User: A methionine sits among polar residues on a helix of my target, a BON domain-containing protein from a Caldilineaceae bacterium. The binder is a nanobody, numbered sequentially along its chain.

Target: MRIPFLTKRFNDNALDQCVMVSLESDGLIDVTRLAIKSDNGVITIAGRTRNVFEKKRVGNVAQQGLDAAGLRFQQIVDRIVIE

Starting binder: EVQLVESGGGLVQPGGSLRLSCAASGRTDRIARMAWFRQAPGQEREFVAGIRVRSGKTLYADSVRGRFTNSRDNSKNTLYLQMNSLRAEDTAVYYCAASGWYTRSGYPNYEQYDYWGQGTLVTVSS

A model of the two together, with the target as the first chain:
């Protein structure tokens, strides 16, 4: 009987860290009200932003940071609520 | 799923010490943060101490800073709360909580925690 082998296709911890560092480095995003969860390459960003422009900026900065790091991911899911 | 079981509560005199434990089981590979909350009768549940699992960084409520120490044994998926210099106002049911959300937040919100234990009672009385 062959023993099943779990192979991770995505480095979820690296995805979380890269996204958070990218958002912090941007300078126009308040990361203290944001939360990130990555599960098998699906990156969910939740929390609150001040307006629709900051919400869109979060998504763009996260995407750009992941691309610059060369990290593989499936998608970014935006669950941010505008305050 | 994740299960959390608290232990170590009891009756202690003011100025005394107690160590709480919270054993995590199940899908513990998905836990990003753990925390202690407490609730006194007639009060809202309040944050006591938290820890980020990956970095080990801790956060404390002002009311317990310097008296309580939060720590975690990663090999056992167990969170500890060492409570020293206990006061009557520390009397409460203490809850362990866990979240899969990674944050930089310095403001703990119990709504961000997905999993909760059943609680352990701490009574500080003469």
């Amino acid at each position: 009987m062959r023993i099943p082998f779990l192979t991770k296709r995505f480095n979820d911890n690296a995805l979380d860290q890269c996204v958070m560092v990218s958002l912090e480095s941007d300078g126009l995003i308040d990361v203290t009200r944001l939360a990130i969860k990555s599960d098998n390459g699906v990156i969910t960003i939740a929390g609150r932003t001040r307006n629709v422009f900051e919400k869109k900026r979060v998504g763009n900065v996260a995407q750009q940071g992941l691309d610059a790091a060369g990290l593989r991911f499936q998608q970014i899911v935006d669950r941010i609520v505008i305050e | 799923e994740v299960q959390l079981v608290e232990s170590g509560g009891g009756l202690v005199q003011p100025g005394g010490s107690l160590r709480l434990s919270c054993a995590a089981s199940g899908r513990t590979d998905r836990i990003a943060r753990m925390a202690w909350f407490r609730q006194a009768p007639g009060q809202e549940r309040e944050f006591v101490a938290g820890i980020r699992v990956r970095s080990g960084k801790t956060l404390y409520a002002d009311s317990v800073r310097g008296r309580f120490t939060n720590s975690r044994d990663n090999s056992k998926n167990t969170l500890y709360l060492q409570m020293n210099s206990l006061r009557a106002e520390d009397t409460a049911v203490y809850y362990c909580a866990a979240s899969g959300w990674y944050t930089r937040s310095g403001y703990p919100n119990y709504e961000q925690y997905d999993y909760w234990g059943q609680g352990t009672l701490v009574t500080v009385s003469s």

Reply: That methionine is the target's M20, and the site spans its helix and the neighboring strands. Every structure and outcome here is a computed prediction, with no laboratory measurement behind it. Each step builds on the best design so far, the reference.

User: Do Q112D and D114E disrupt association with the target?

Reply: No, predicted association improves, and both carry forward. In CDR3, D114 only grazes the target's K37, while the longer E114 forms a salt bridge with it. That plausibly explains the gain, though position 112, which makes no steady contact, changes too.

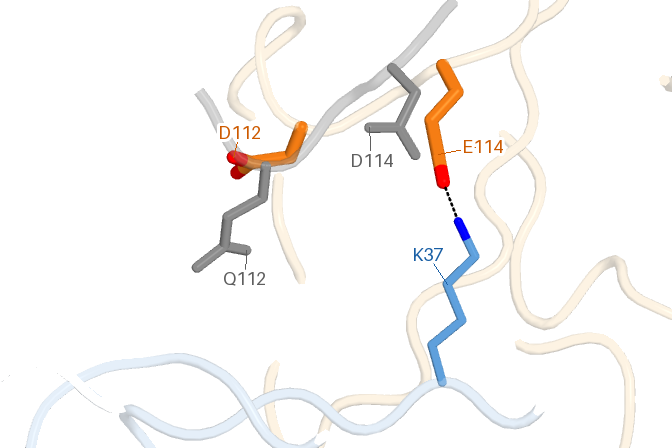
D114E and Q112D near target K37, with old side chains gray, new ones orange and target residues blue. Each close-up shows one of several predicted models, with close polar atoms joined by dashes; the discussion ignores those that don't recur across predictions.

User: Would adding A32N and T58I improve on the reference?

Reply: Yes, a predicted improvement, so both stay. N32 in CDR1 brushes the target's N13 and D16, while I58 in CDR2 makes no steady contact. The binder's R30 gains a hydrogen bond to N13 and a salt bridge with D16, so the benefit may be indirect.

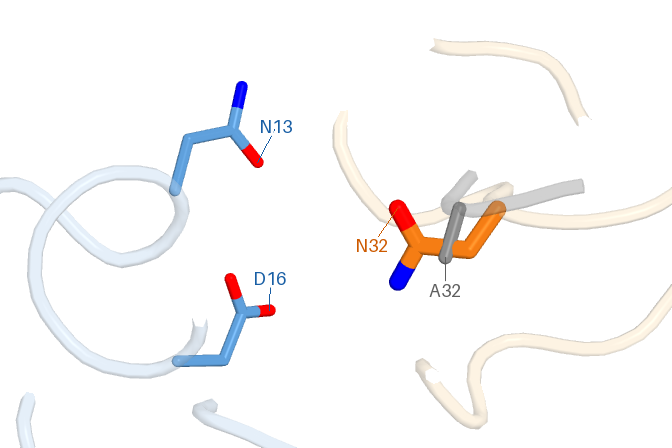
A32N beside target N13 and D16.

User: Following R30P, W101P and Y102M, how does the binder compare?

Reply: It is predicted to bind far worse, with no reliable pose. In the reference, CDR3's W101 lies against the target's A35, I36, K37, T44 and A46. Its neighbor Y102 covers D16, Q17 and M20 and pairs backbones with I36. Both rings and R30's polar contacts go together, so blame cannot be assigned.

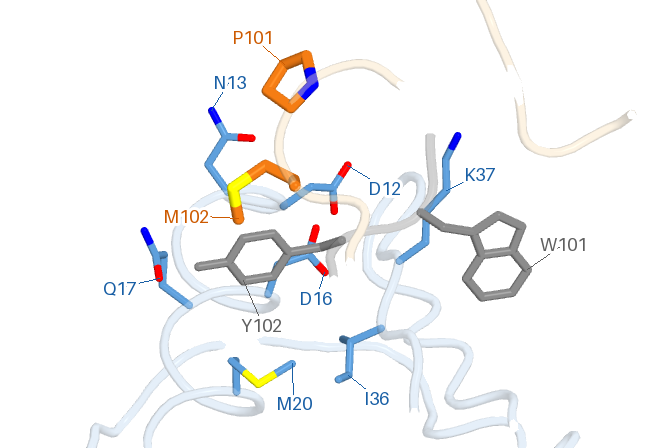
Y102M and W101P near target D16, Q17, M20, I36 and K37.

User: How would binding shift with W101R and P108I?

Reply: It would likely weaken sharply, and no dependable pose emerges. The binder's P108 has no steady contact, making W101 the likelier cause. Arginine replaces a broad ring with a positive charge beside the target's K37.

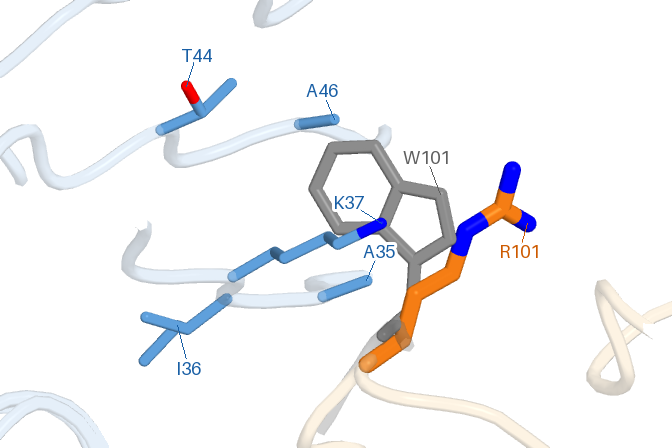
W101R against target A35, I36, K37, T44 and A46.

User: Is the R27T and R54Q variant stronger or weaker?

Reply: Weaker, by prediction. CDR1's R27 loses a salt bridge with the target's D39. In CDR2, Q54 hydrogen-bonds to the target's N13 and Q17 but gives up arginine's bridge with D16. Neutral bonds may not repay those lost charge pairs.

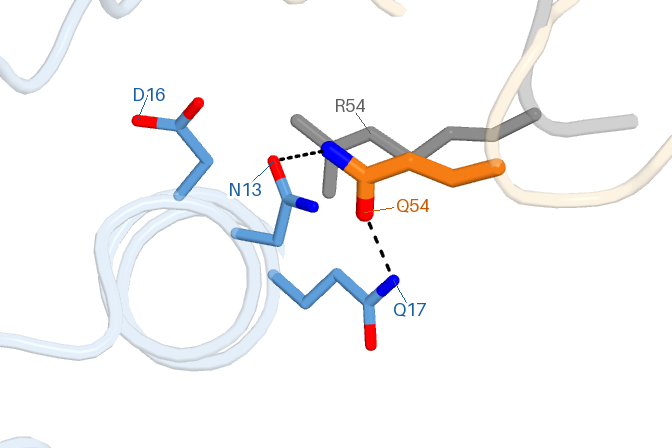
R54Q near target N13, D16 and Q17.

User: Do G100L, W101R and P108I cost us anything?

Reply: Yes, predicted binding falls steeply, with no trustworthy pose. The binder's G100 only skims the target's I36 and K37, and leucine there fails to rescue the other two replacements.

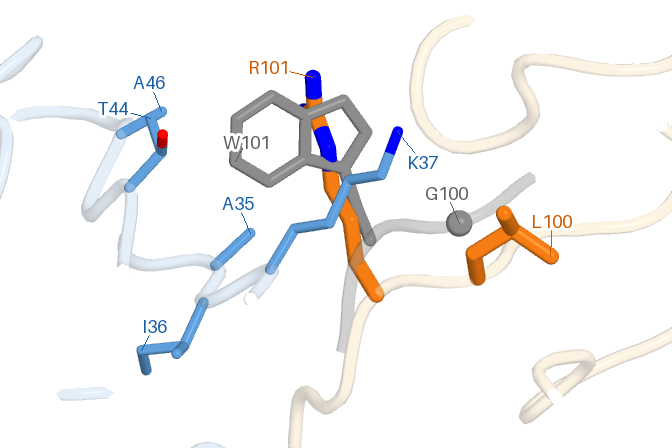
W101R and G100L near target A35, I36 and K37.

User: Do G100L, R104S and Y107L disrupt association?

Reply: Yes, in the prediction. CDR3's R104 lies across the target's M20, E24 and V31, forming a salt bridge with E24, whereas serine offers only a hydrogen bond to V31's backbone. L100 now rests against the target's K37, whose bridge to the binder's E114 disappears, and L107 loses a faint contact. Any of these could contribute.

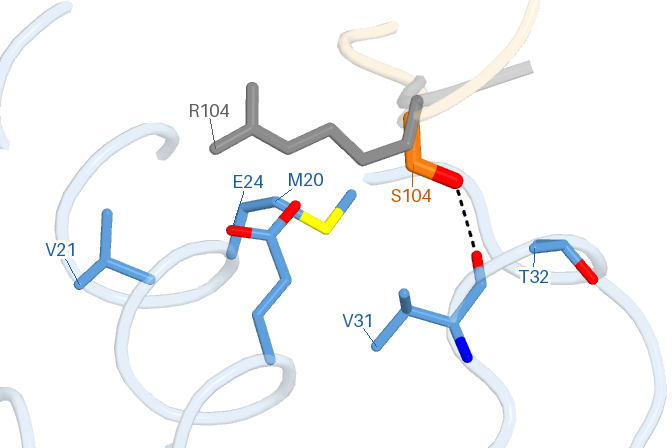
R104S near target M20, E24 and V31.

User: Would switching to R54M, Y102T and Y107N help?

Reply: No, it is an expected setback. M54 and N107 make no steady contact. T102 keeps the backbone bond to the target's I36 but leaves D16, Q17 and M20, suggesting that backbone pairing alone is insufficient.

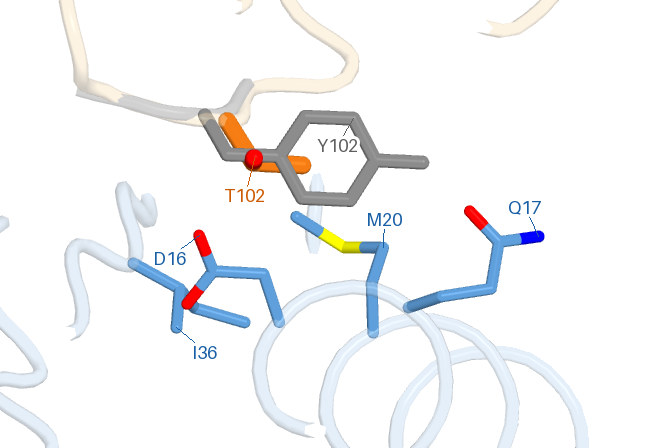
Y102T near target D16, Q17, M20 and I36.

User: Following R52L, S105V and P108T, how does binding compare?

Reply: It is modelled as better, and all three join the reference. In CDR3, S105 hydrogen-bonds to the backbone of the target's T32, while valine nestles against that residue. A nonpolar contact may suit this spot, though positions 52 and 108 could act indirectly, without steady contacts.

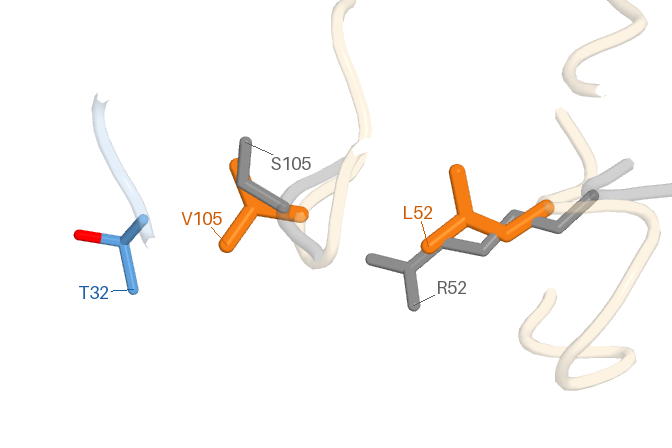
S105V and R52L, with target T32.

User: How would binding shift with D29S and R30Y?

Reply: It would probably weaken greatly. The binder's position 29 grazes the target's N13 either way. R30, here paired with the target's D39, becomes a tyrosine that touches K37 and D39 and hydrogen-bonds to K37, but forms no salt bridge. This acidic area seems to prefer a positive charge.

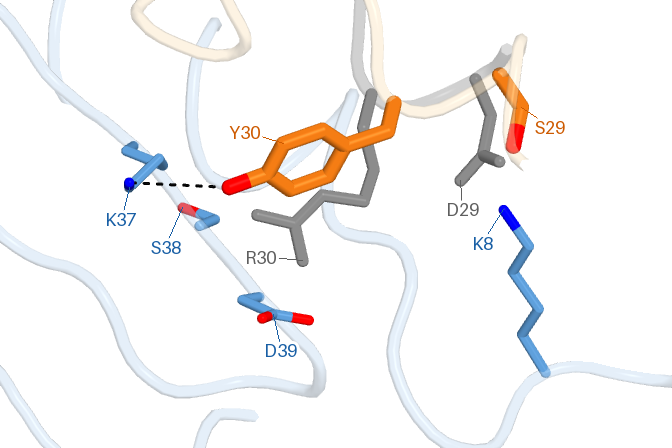
R30Y and D29S near target K37, S38 and D39.

User: Is the R54L and Y107M variant stronger or weaker?

Reply: Much weaker, as computed. L54 touches the target's N13 and Q17 but loses the hydrogen bonds to N13 and the bridge with D16, a likely poor trade on a polar helix. M107 also loses light contacts with the target's T32 and L34.

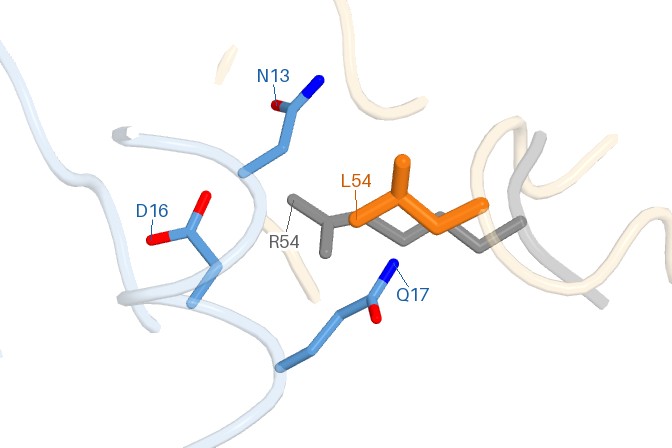
R54L near target N13, D16 and Q17.

User: Do G106P, Y107G and E111S cost us anything?

Reply: No, predicted binding gains, and all three are kept. None of these new CDR3 residues touches the target steadily, though the binder's Y102 gains packing against the target's Q17. The contacts explain little, and loop shape may matter. Tyrosine 107 looks dispensable, pointing earlier losses toward the replacements that accompany its removal.

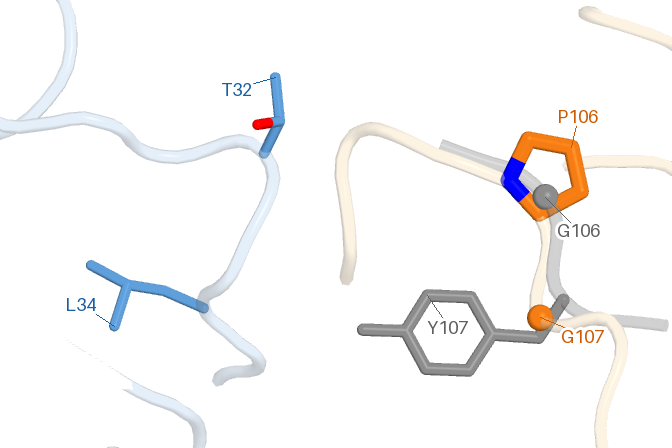
Y107G and G106P near target T32 and L34.

User: Do W101H and V105T disrupt association?

Reply: Yes, modelled association weakens. Histidine's smaller ring keeps the target's A35 and K37 but misses I36, T44 and A46. T105 trades packing against the target's T32 for a hydrogen bond to its backbone. Both losses of nonpolar contact could matter.

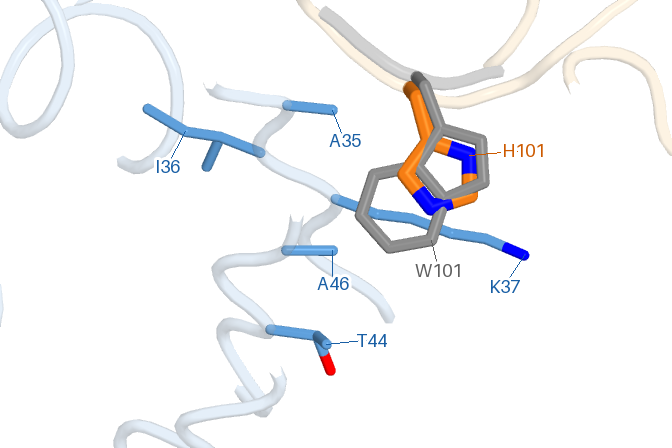
W101H against target A35, I36, K37, T44 and A46.

User: Would R30T and W101P improve on the reference?

Reply: No, they bring a large predicted setback and no reliable pose. Threonine probably cannot reproduce R30's bonds to the target's N13, D16 and S38, and proline lacks tryptophan's reach across the strands.

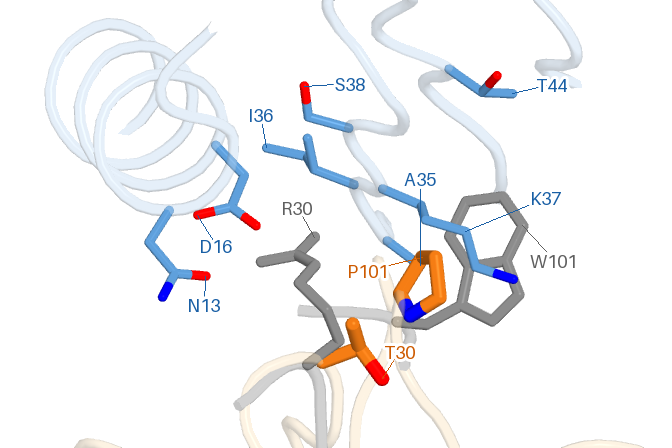
W101P and R30T, overlaid on the earlier design's pose, near target N13, D16, I36 and K37.

User: Following G100W, W101Q and R104F, how does the binder fare?

Reply: Far worse in predicted binding, with its placement uncertain. Tryptophan at 100 apparently cannot stand in for the one at 101, and phenylalanine cannot form R104's bridge with the target's E24.

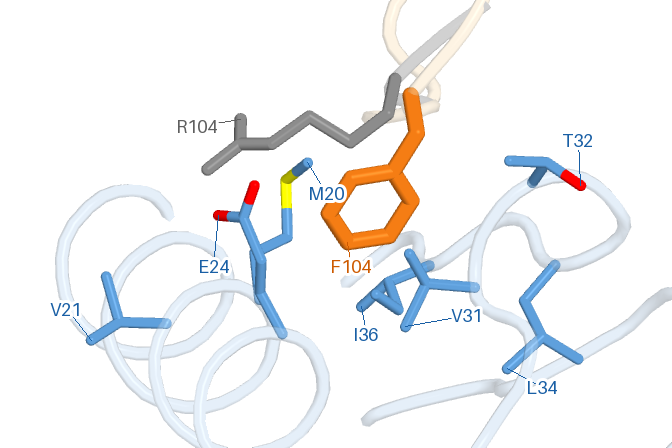
R104F near target M20, E24 and V31.

User: How would binding shift with W101I, Y102F and R104Y?

Reply: It would likely weaken substantially. I101 touches only the target's K37. F102 keeps the helix packing and backbone pairing but loses the hydrogen bond to Q17, while Y104 covers M20 and V31 without bridging to E24. The binder's R54 also loses its polar bonds, so the damage is probably shared.

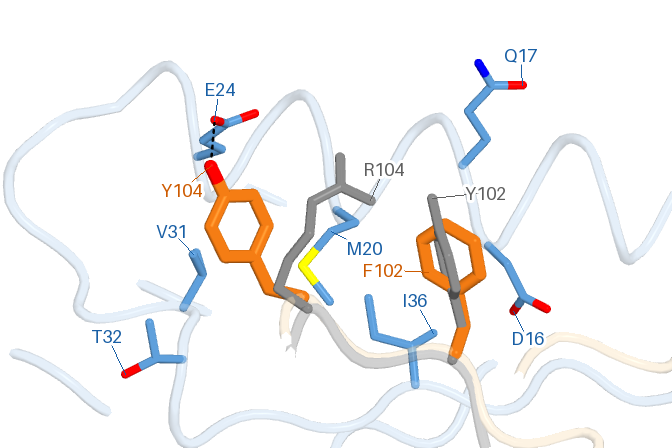
Y102F and R104Y near target D16, Q17, M20, E24 and V31.

User: Which design is best overall, and what does this target want?

Reply: The best is the reference that adds G106P, Y107G and E111S to the earlier kept replacements. Its modelled interface is confident, and it is predicted to bind far better than the start.

Final binder: EVQLVESGGGLVQPGGSLRLSCAASGRTDRINRMAWFRQAPGQEREFVAGILVRSGKILYADSVRGRFTNSRDNSKNTLYLQMNSLRAEDTAVYYCAASGWYTRVPGTNYSDYEYWGQGTLVTVSS

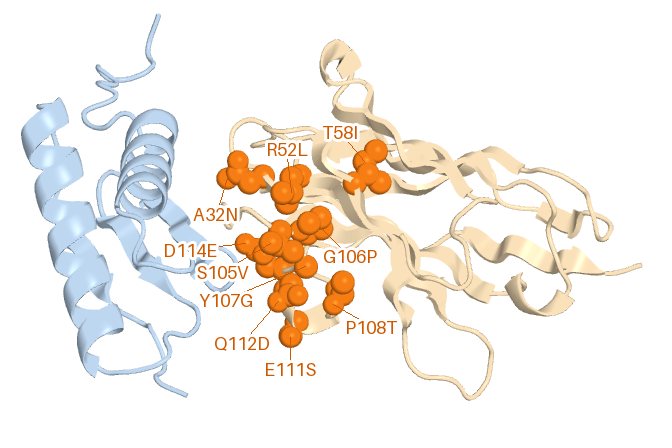
The final complex, with the target pale blue, the binder pale orange and side chains differing from the start as orange spheres.

The predictions favor two aromatic anchors in CDR3: W101 across the target's strands from A35 to A46, and Y102 against the helix at M20, bonding to Q17 and pairing backbones with I36. Around them, they favor complementary charges: binder R30 and R54 near the target's N13 and D16, R104 against E24, and E114 against K37. A small nonpolar residue at binder position 105 appears to suit the target's T32.

They argue against replacing W101 or making those three arginines neutral, since every such variant fares worse. The loop just beyond position 105 has more freedom. Because replacements always come in groups, each single-position preference remains an inference.